# An antibody Fv against a four-helix bundle protein

The starting design was an antibody Fv that sat across the helices and connecting loops of a four-helix bundle protein from Acidobacteriota. All structures and outcomes described here are computational predictions, untested by experiment.

Target: MTRTRHYRDLIAWQKSMELARAIYGASEEFPKSETFGLRMQLRRSAVSVASHIADGHGRLTDVENRKCLSAARGALNELQTQTELATSLSFIAPALAEQLLDLSVEVAKLMNGLLGVLEKETR

Starting design: VH: QVQLVQSGAEVKKPGASVKVSCKASGYKVEFRAIHWVRQAPGQGLEWMGRIYPFTGKTKYAPRLQDRVTMTRDTSTSTVYMELSSLRSEDTAVYYCARVGPSAAAYWGQGTTVTVSS VL: DVVMTQSPLSLPVTLGQPASISCKSSQSLVGKYGKNSLNWFQQRPGQSPRRLIYEASRRDSGVPDRFSGSGSGTDFTLKISRVEAEDVGVYYCMQSNQDPYTFGQGTRLEIK

The predicted pose of the binder on its target:
Amino acid sequence: MTRTRHYRDLIAWQKSMELARAIYGASEEFPKSETFGLRMQLRRSAVSVASHIADGHGRLTDVENRKCLSAARGALNELQTQTELATSLSFIAPALAEQLLDLSVEVAKLMNGLLGVLEKETR
Amino acid sequence: QVQLVQSGAEVKKPGASVKVSCKASGYKVEFRAIHWVRQAPGQGLEWMGRIYPFTGKTKYAPRLQDRVTMTRDTSTSTVYMELSSLRSEDTAVYYCARVGPSAAAYWGQGTTVTVSS
Amino acid sequence: DVVMTQSPLSLPVTLGQPASISCKSSQSLVGKYGKNSLNWFQQRPGQSPRRLIYEASRRDSGVPDRFSGSGSGTDFTLKISRVEAEDVGVYYCMQSNQDPYTFGQGTRLEIK
Repeated sequence: MTRTRHYRDLIAWQKSMELARAIYGASEEFPKSETFGLRMQLRRSAVSVASHIADGHGRLTDVENRKCLSAARGALNELQTQTELATSLSFIAPALAEQLLDLSVEVAKLMNGLLGVLEKETR
Repeated sequence: QVQLVQSGAEVKKPGASVKVSCKASGYKVEFRAIHWVRQAPGQGLEWMGRIYPFTGKTKYAPRLQDRVTMTRDTSTSTVYMELSSLRSEDTAVYYCARVGPSAAAYWGQGTTVTVSS
Repeated sequence: DVVMTQSPLSLPVTLGQPASISCKSSQSLVGKYGKNSLNWFQQRPGQSPRRLIYEASRRDSGVPDRFSGSGSGTDFTLKISRVEAEDVGVYYCMQSNQDPYTFGQGTRLEIK
């Protein structure tokens, strides 16, 4: 199996960028009082997911890559929590939240696939 | 300001198809669902379905799912609803709408579709 | 499908008096976060529908405060505290708790 040369070739990275764009769009019309509150936190979490995936791909060892992917999963859990919170506060329509959470689950599955490959290779 | 502008009225024969457009301005169309609702003459409102233009994912009312297709072109800020195998009972005004709890609801002006032999 | 039943279907009201419209659903409209996914729309003669109320009781932007919504679960009410001439039209409730979204039959409000 040939490894990808660039983080841009990772489907997980591509989907995490797609998720981040969707989060920026969904949070655009949040109340102004949330500009430096939940809007900012949610956007930061979305950026962190993609950033940690790319960072891990650039690491010299599989152990360090797994640490970065673990951080990406943490950021994704934060994003999901913040999306549910925004929905409970009526900042996001429930149907839109469903779409965002579905995208996030796709990213989670792709990251789990990468972690599985790295675990098989550590022997 | 946010506007949804629909294509003009259409007259069709039974068995034909119609494709109605809904052009958004004043916001980025891809990041909010667009719903389609129709109203037969003298009748109430019927939800037809929705599209999330960012992904193109759709959800259709079961009564229509075999005949309705919703698509988008985010480069022109436009969504489309196509209804095939038209019948006389499909004669209605067709509306597109953007709705959401934190955003003001916006409706297109409506598109009259008349199906007659 | 969730069946939405409005009453009355015709509502003649004297100008300046209160009006009340009932909407009942065949299933609870309480969603995942404890919110009632019930909406009220107004359609004036010859116009597109306009949303008045969402989440059973929250007024949409630009809706006068003489309009209020209440209720939970399966029983919901739209009230107009003092009917004005511009309020003439048909009022619809709609559930958005599950697909397909479904509307009530409509209530025609008229000034008598």

Residues are numbered sequentially along each chain, not by an antibody scheme.

Heavy-chain F31 and F54 lay against the target helix bearing E18, R21, A22 and G25, while heavy-chain Y52 covered target L96 and Q99. Heavy-chain R98 paired with target E29, and heavy-chain P101 and S102 met the target loop from S90 to A93. Light-chain K32, Y33, K35 and E55 made polar contacts with target E84, S88 and S90.

Each mutant was built from, and compared with, the best design so far, called the parent sequence.

## CDR-L1, CDR-H3 and CDR-H2

With light-chain Y33K, the modelled interface deteriorated sharply. The tyrosine had rested on target E84, T87 and S88 and hydrogen-bonded to E84, whereas the mutant could not be placed reliably on the target. Lysine might seem a natural partner for glutamate, but its flexible chain probably could not replace the broad ring.

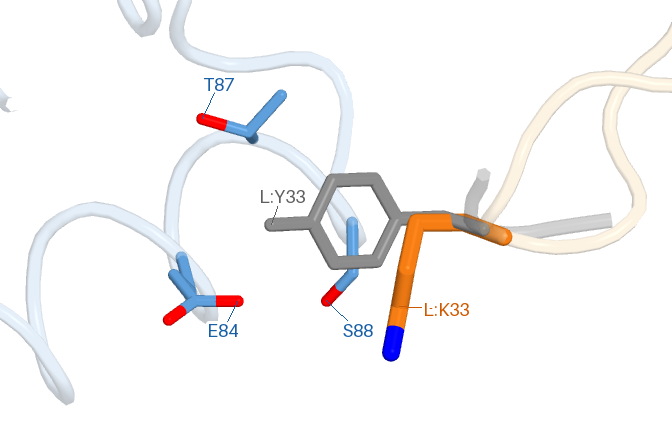
Light-chain Y33K laid onto the parent's pose beside target E84, T87 and S88, with the old side chain gray, the new one orange and the target's residues blue. Only one of the repeated predictions is pictured each time, with dashes for its possible hydrogen bonds; some don't hold up in repeat predictions, and the text doesn't count them.

Heavy-chain A104L together with light-chain S37L improved the modelled interface, and this mutant became the parent sequence. Neither original residue had touched the target consistently. Light-chain L37 now reached target P94, a nonpolar ring well suited to leucine, while heavy-chain L104 still had no lasting contact. Heavy-chain R32 also settled against target L96. The proline contact is a plausible explanation, but neither substitution was tested alone.

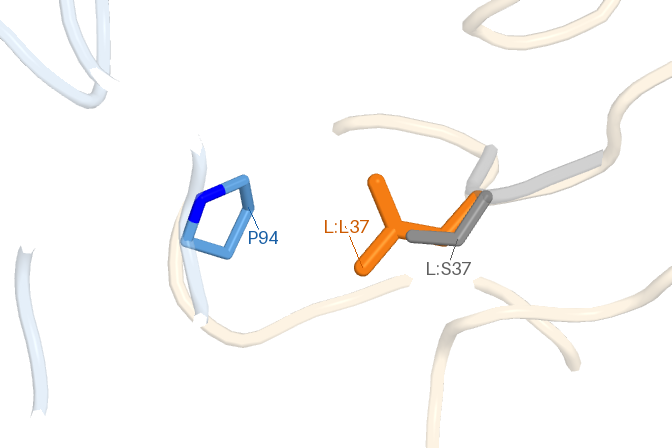
Light-chain S37L with target P94.

The modelled interface deteriorated badly with heavy-chain R50K/S102R. In the parent sequence, R50 grazed target A95 and E98, and S102 no longer held a stable contact. The lysine lost that faint touch, while the new arginine reached target P31 and F91 and hydrogen-bonded to the E29 backbone. However, heavy-chain R32 let go of target A26, and light-chain Y33 lost its bond to target E84. The new contacts may have come at the expense of the surrounding fit.

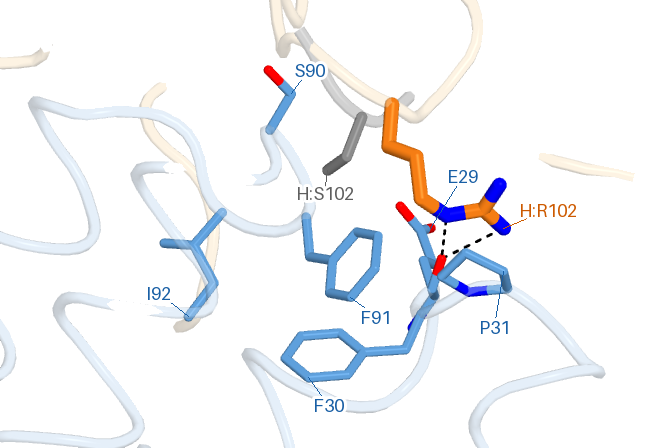
Heavy-chain S102R among target residues including E29, P31 and F91.

Light-chain Y33F made the modelled interface deteriorate. Phenylalanine kept the packing against target E84, T87 and S88 but lacked the hydroxyl that had bonded to E84. The setback was smaller than with lysine, suggesting that both ring and hydroxyl contributed.

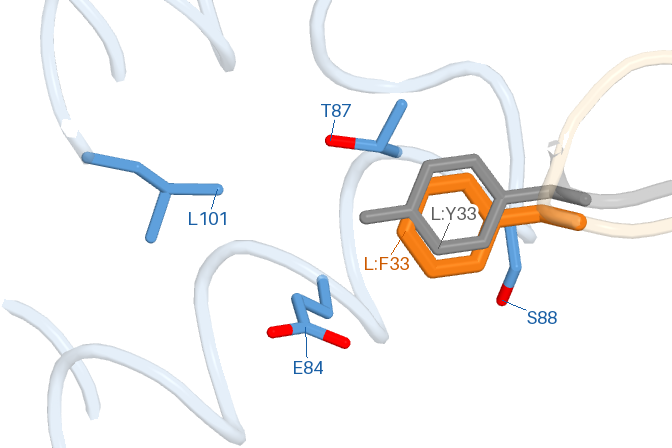
Light-chain Y33F beside target E84, T87, S88 and L101.

Combining heavy-chain G100A with light-chain L37I left the modelled interface about the same, so the parent sequence stayed. The glycine had brushed target A93 and the leucine had rested on target P94, but neither replacement made a lasting contact. That cautions against crediting the earlier gain to the P94 contact alone.

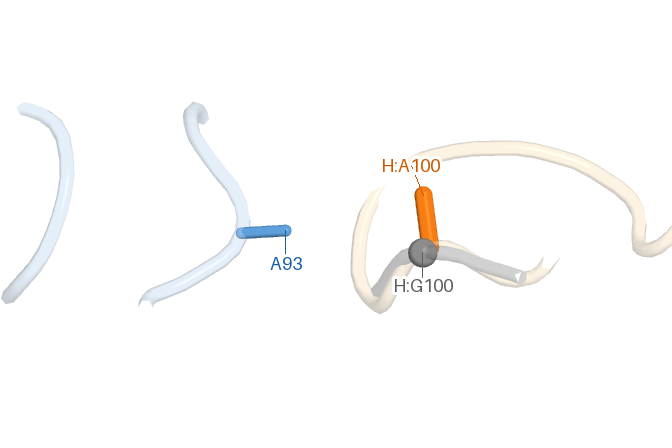
Heavy-chain G100A with target A93.

## The aromatic contacts and their surroundings

After heavy-chain Y52T, the modelled interface deteriorated steeply. Tyrosine had spanned target L96 and Q99, whereas threonine reached only Q99, although it added a hydrogen bond there. Heavy-chain R32 also lost its packing on target A26, and light-chain Y33 its bond to target E84. A small polar group apparently could not make up for a ring covering the leucine.

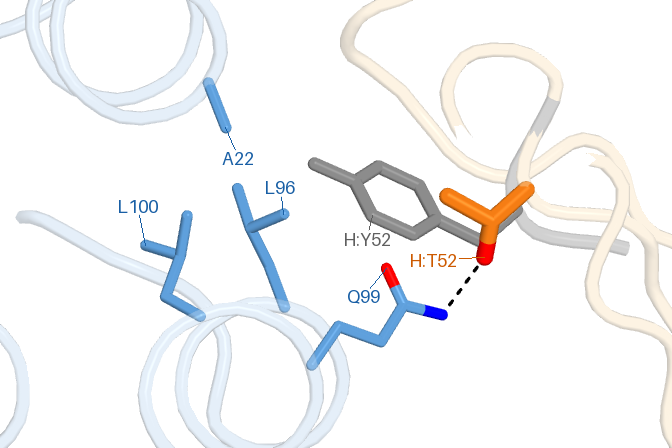
Heavy-chain Y52T with target A22, L96, Q99 and L100.

Heavy-chain R50D/P101F made little difference to the modelled interface and was not kept. Aspartate gave up the arginine's glancing contact with target A95 and E98. Phenylalanine lay against target S90 and F91, on a loop the proline had only skimmed, while light-chain Y33 again lost its hydrogen bond. Gains and losses may have cancelled.

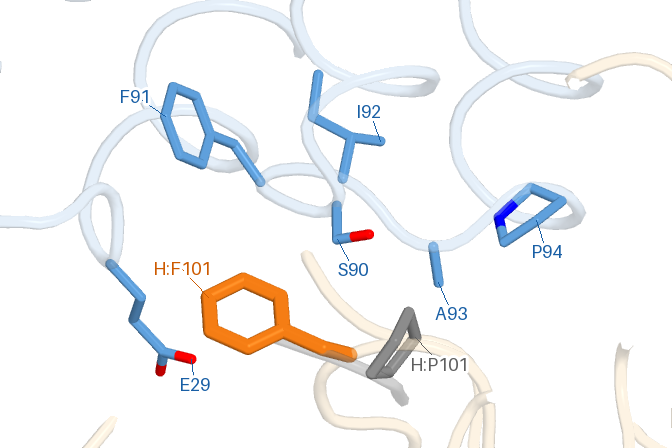
Heavy-chain P101F beside target E29 and the stretch from S90 to P94.

When heavy-chain F31L was paired with light-chain Y33A, the modelled interface deteriorated severely. The phenylalanine had covered target R21, A22 and G25, and the tyrosine target E84, T87 and S88. Without these rings, no dependable binding position emerged. Stripping two separate patches probably removed too much packing, though the share of each is unknown.

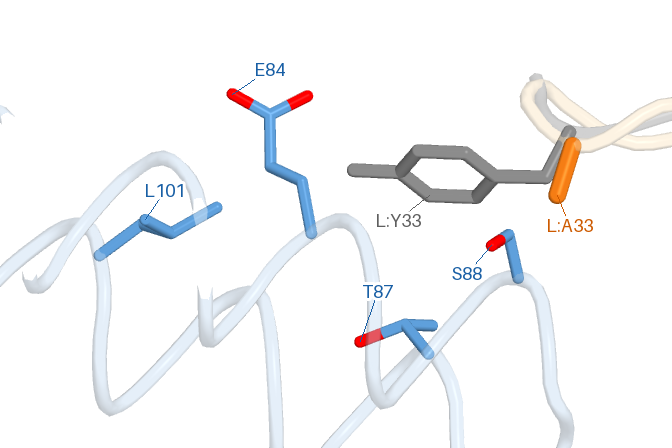
Light-chain Y33A laid onto the parent's pose, with target E84, T87, S88 and L101.

The modelled interface deteriorated with heavy-chain F54I. Phenylalanine had reached target E18, R21, A22 and L103, but isoleucine retained only R21 and A22, and heavy-chain F31 slipped off target A22. Both side chains are hydrophobic, so the ring's reach and flat shape were probably what mattered.

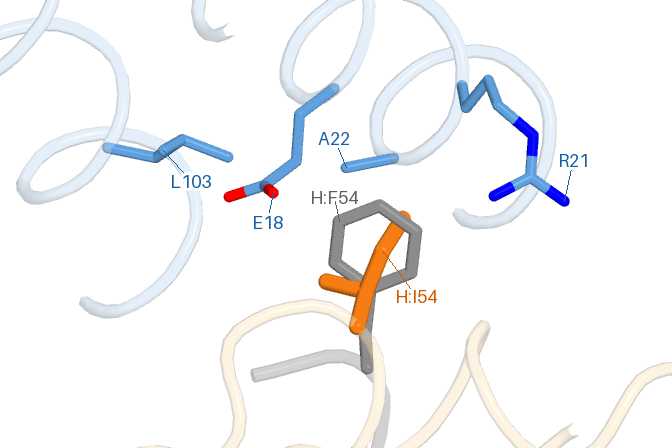
Heavy-chain F54I with target E18, R21, A22 and L103.

## Along the target's loops

Heavy-chain V99D improved the modelled interface and was carried into the parent sequence. Valine had made no consistent contact, whereas aspartate sat against target A93. No salt bridge or hydrogen bond to the target appeared, so the contacts do not explain why a charged residue suited this spot.

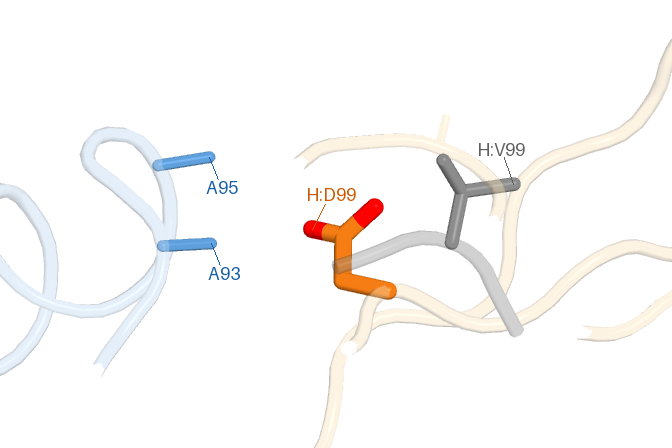
Heavy-chain V99D near target A93 and A95.

With heavy-chain R32H, the modelled interface held roughly level, and arginine was retained. It had hydrogen-bonded to the backbone of target G25 and A26, leaned on A26 and L96, and formed a salt bridge with E29. Histidine merely brushed target G25, E29 and L96. Heavy-chain R50 gained packing on target A95, but that hardly explains why so much could be lost so cheaply.

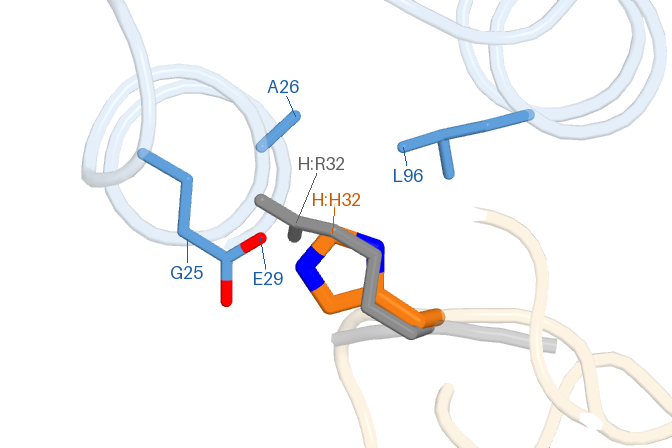
Heavy-chain R32H with target G25, A26, E29 and L96.

Light-chain R58N left the modelled interface essentially unchanged and was not adopted. Arginine had hydrogen-bonded to target S90, while the shorter asparagine made no lasting contact. The bond from light-chain Y33 to target E84 also disappeared. Target S90 had other partners in light-chain K35 and E55, which may have made the arginine dispensable.

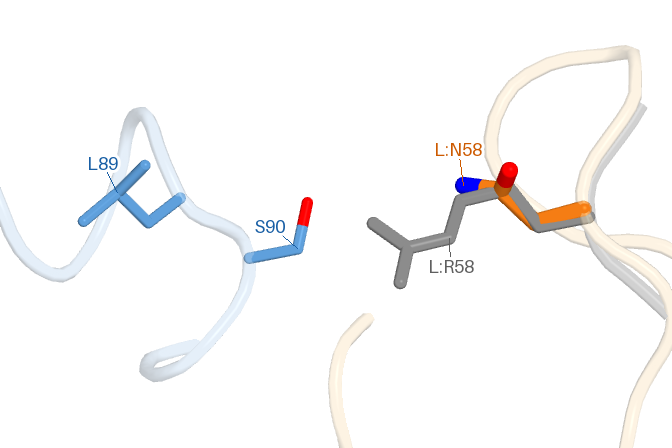
Light-chain R58N beside target L89 and S90.

## CDR-H1 and the base of CDR-H3

The modelled interface improved with heavy-chain A33I, giving a new parent sequence. Alanine had made no stable contact, but isoleucine nestled against target A95 and L96. Heavy-chain R32 and R50 also gained packing on target E29 and A95, respectively. The larger hydrophobic side chain probably filled space over a nonpolar patch.

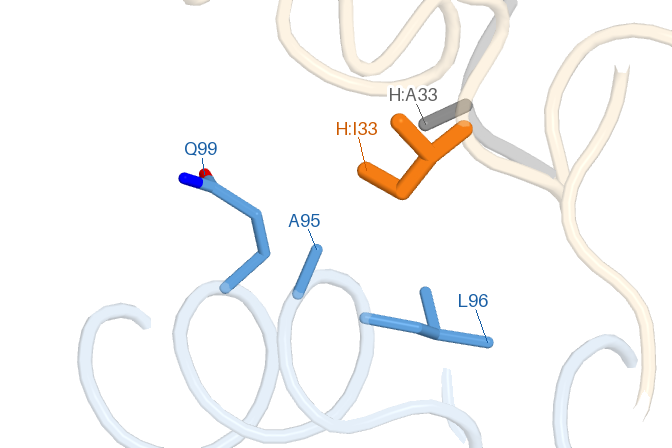
Heavy-chain A33I with target A95, L96 and Q99.

Heavy-chain L104M had no appreciable effect on the modelled interface, and leucine stayed. Neither residue engaged the target consistently, and swapping similarly sized nonpolar side chains presumably disturbed little.

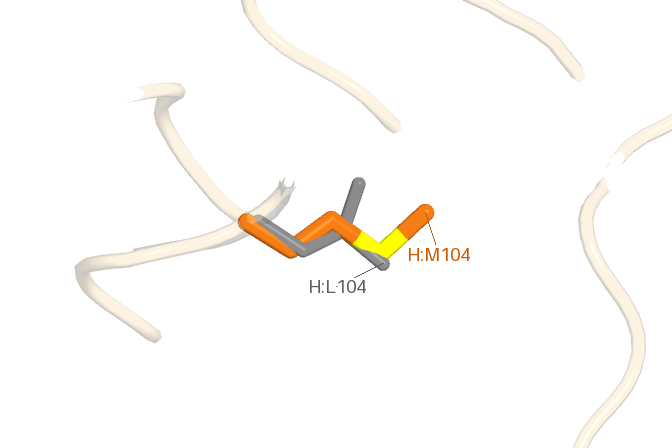
Heavy-chain L104M, with no target residue close enough to draw.

## What this target wants from a binder

The best design carried heavy-chain A33I/V99D/A104L and light-chain S37L. Its modelled interface was greatly improved over the start and was predicted with confidence.

Final design: VH: QVQLVQSGAEVKKPGASVKVSCKASGYKVEFRIIHWVRQAPGQGLEWMGRIYPFTGKTKYAPRLQDRVTMTRDTSTSTVYMELSSLRSEDTAVYYCARDGPSALAYWGQGTTVTVSS VL: DVVMTQSPLSLPVTLGQPASISCKSSQSLVGKYGKNLLNWFQQRPGQSPRRLIYEASRRDSGVPDRFSGSGSGTDFTLKISRVEAEDVGVYYCMQSNQDPYTFGQGTRLEIK

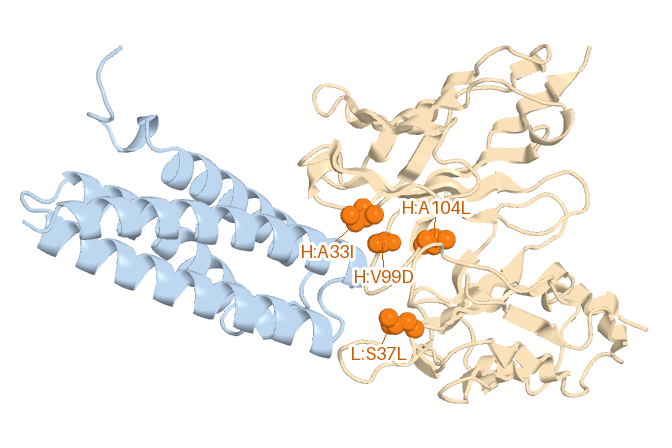
The final complex, with the target pale blue, the binder pale orange and the side chains that differ from the start as orange spheres.

The predictions favored aromatic rings against the target's helices: light-chain Y33 on target E84, T87 and S88, heavy-chain Y52 on target L96 and Q99, and heavy-chain F54 on target E18, R21 and A22. Heavy-chain F31 may belong with them, but it was never changed alone.

They also favored closer coverage of target A93 to L96, with aspartate at heavy-chain position 99 and hydrophobic isoleucine at heavy-chain position 33. Leucines at light-chain position 37 and heavy-chain position 104 helped when introduced together.

Polar contacts with target E29, E84, S90 and E98 completed the interface, though some were negotiable. Heavy-chain R32 and light-chain R58 tolerated the replacements tried, and the light-chain Y33 hydrogen bond sometimes vanished without a net penalty, even though tyrosine outperformed phenylalanine.

Above all, the predictions argued against trading these aromatic rings for smaller or more flexible side chains, even ones offering a charge or a new hydrogen bond.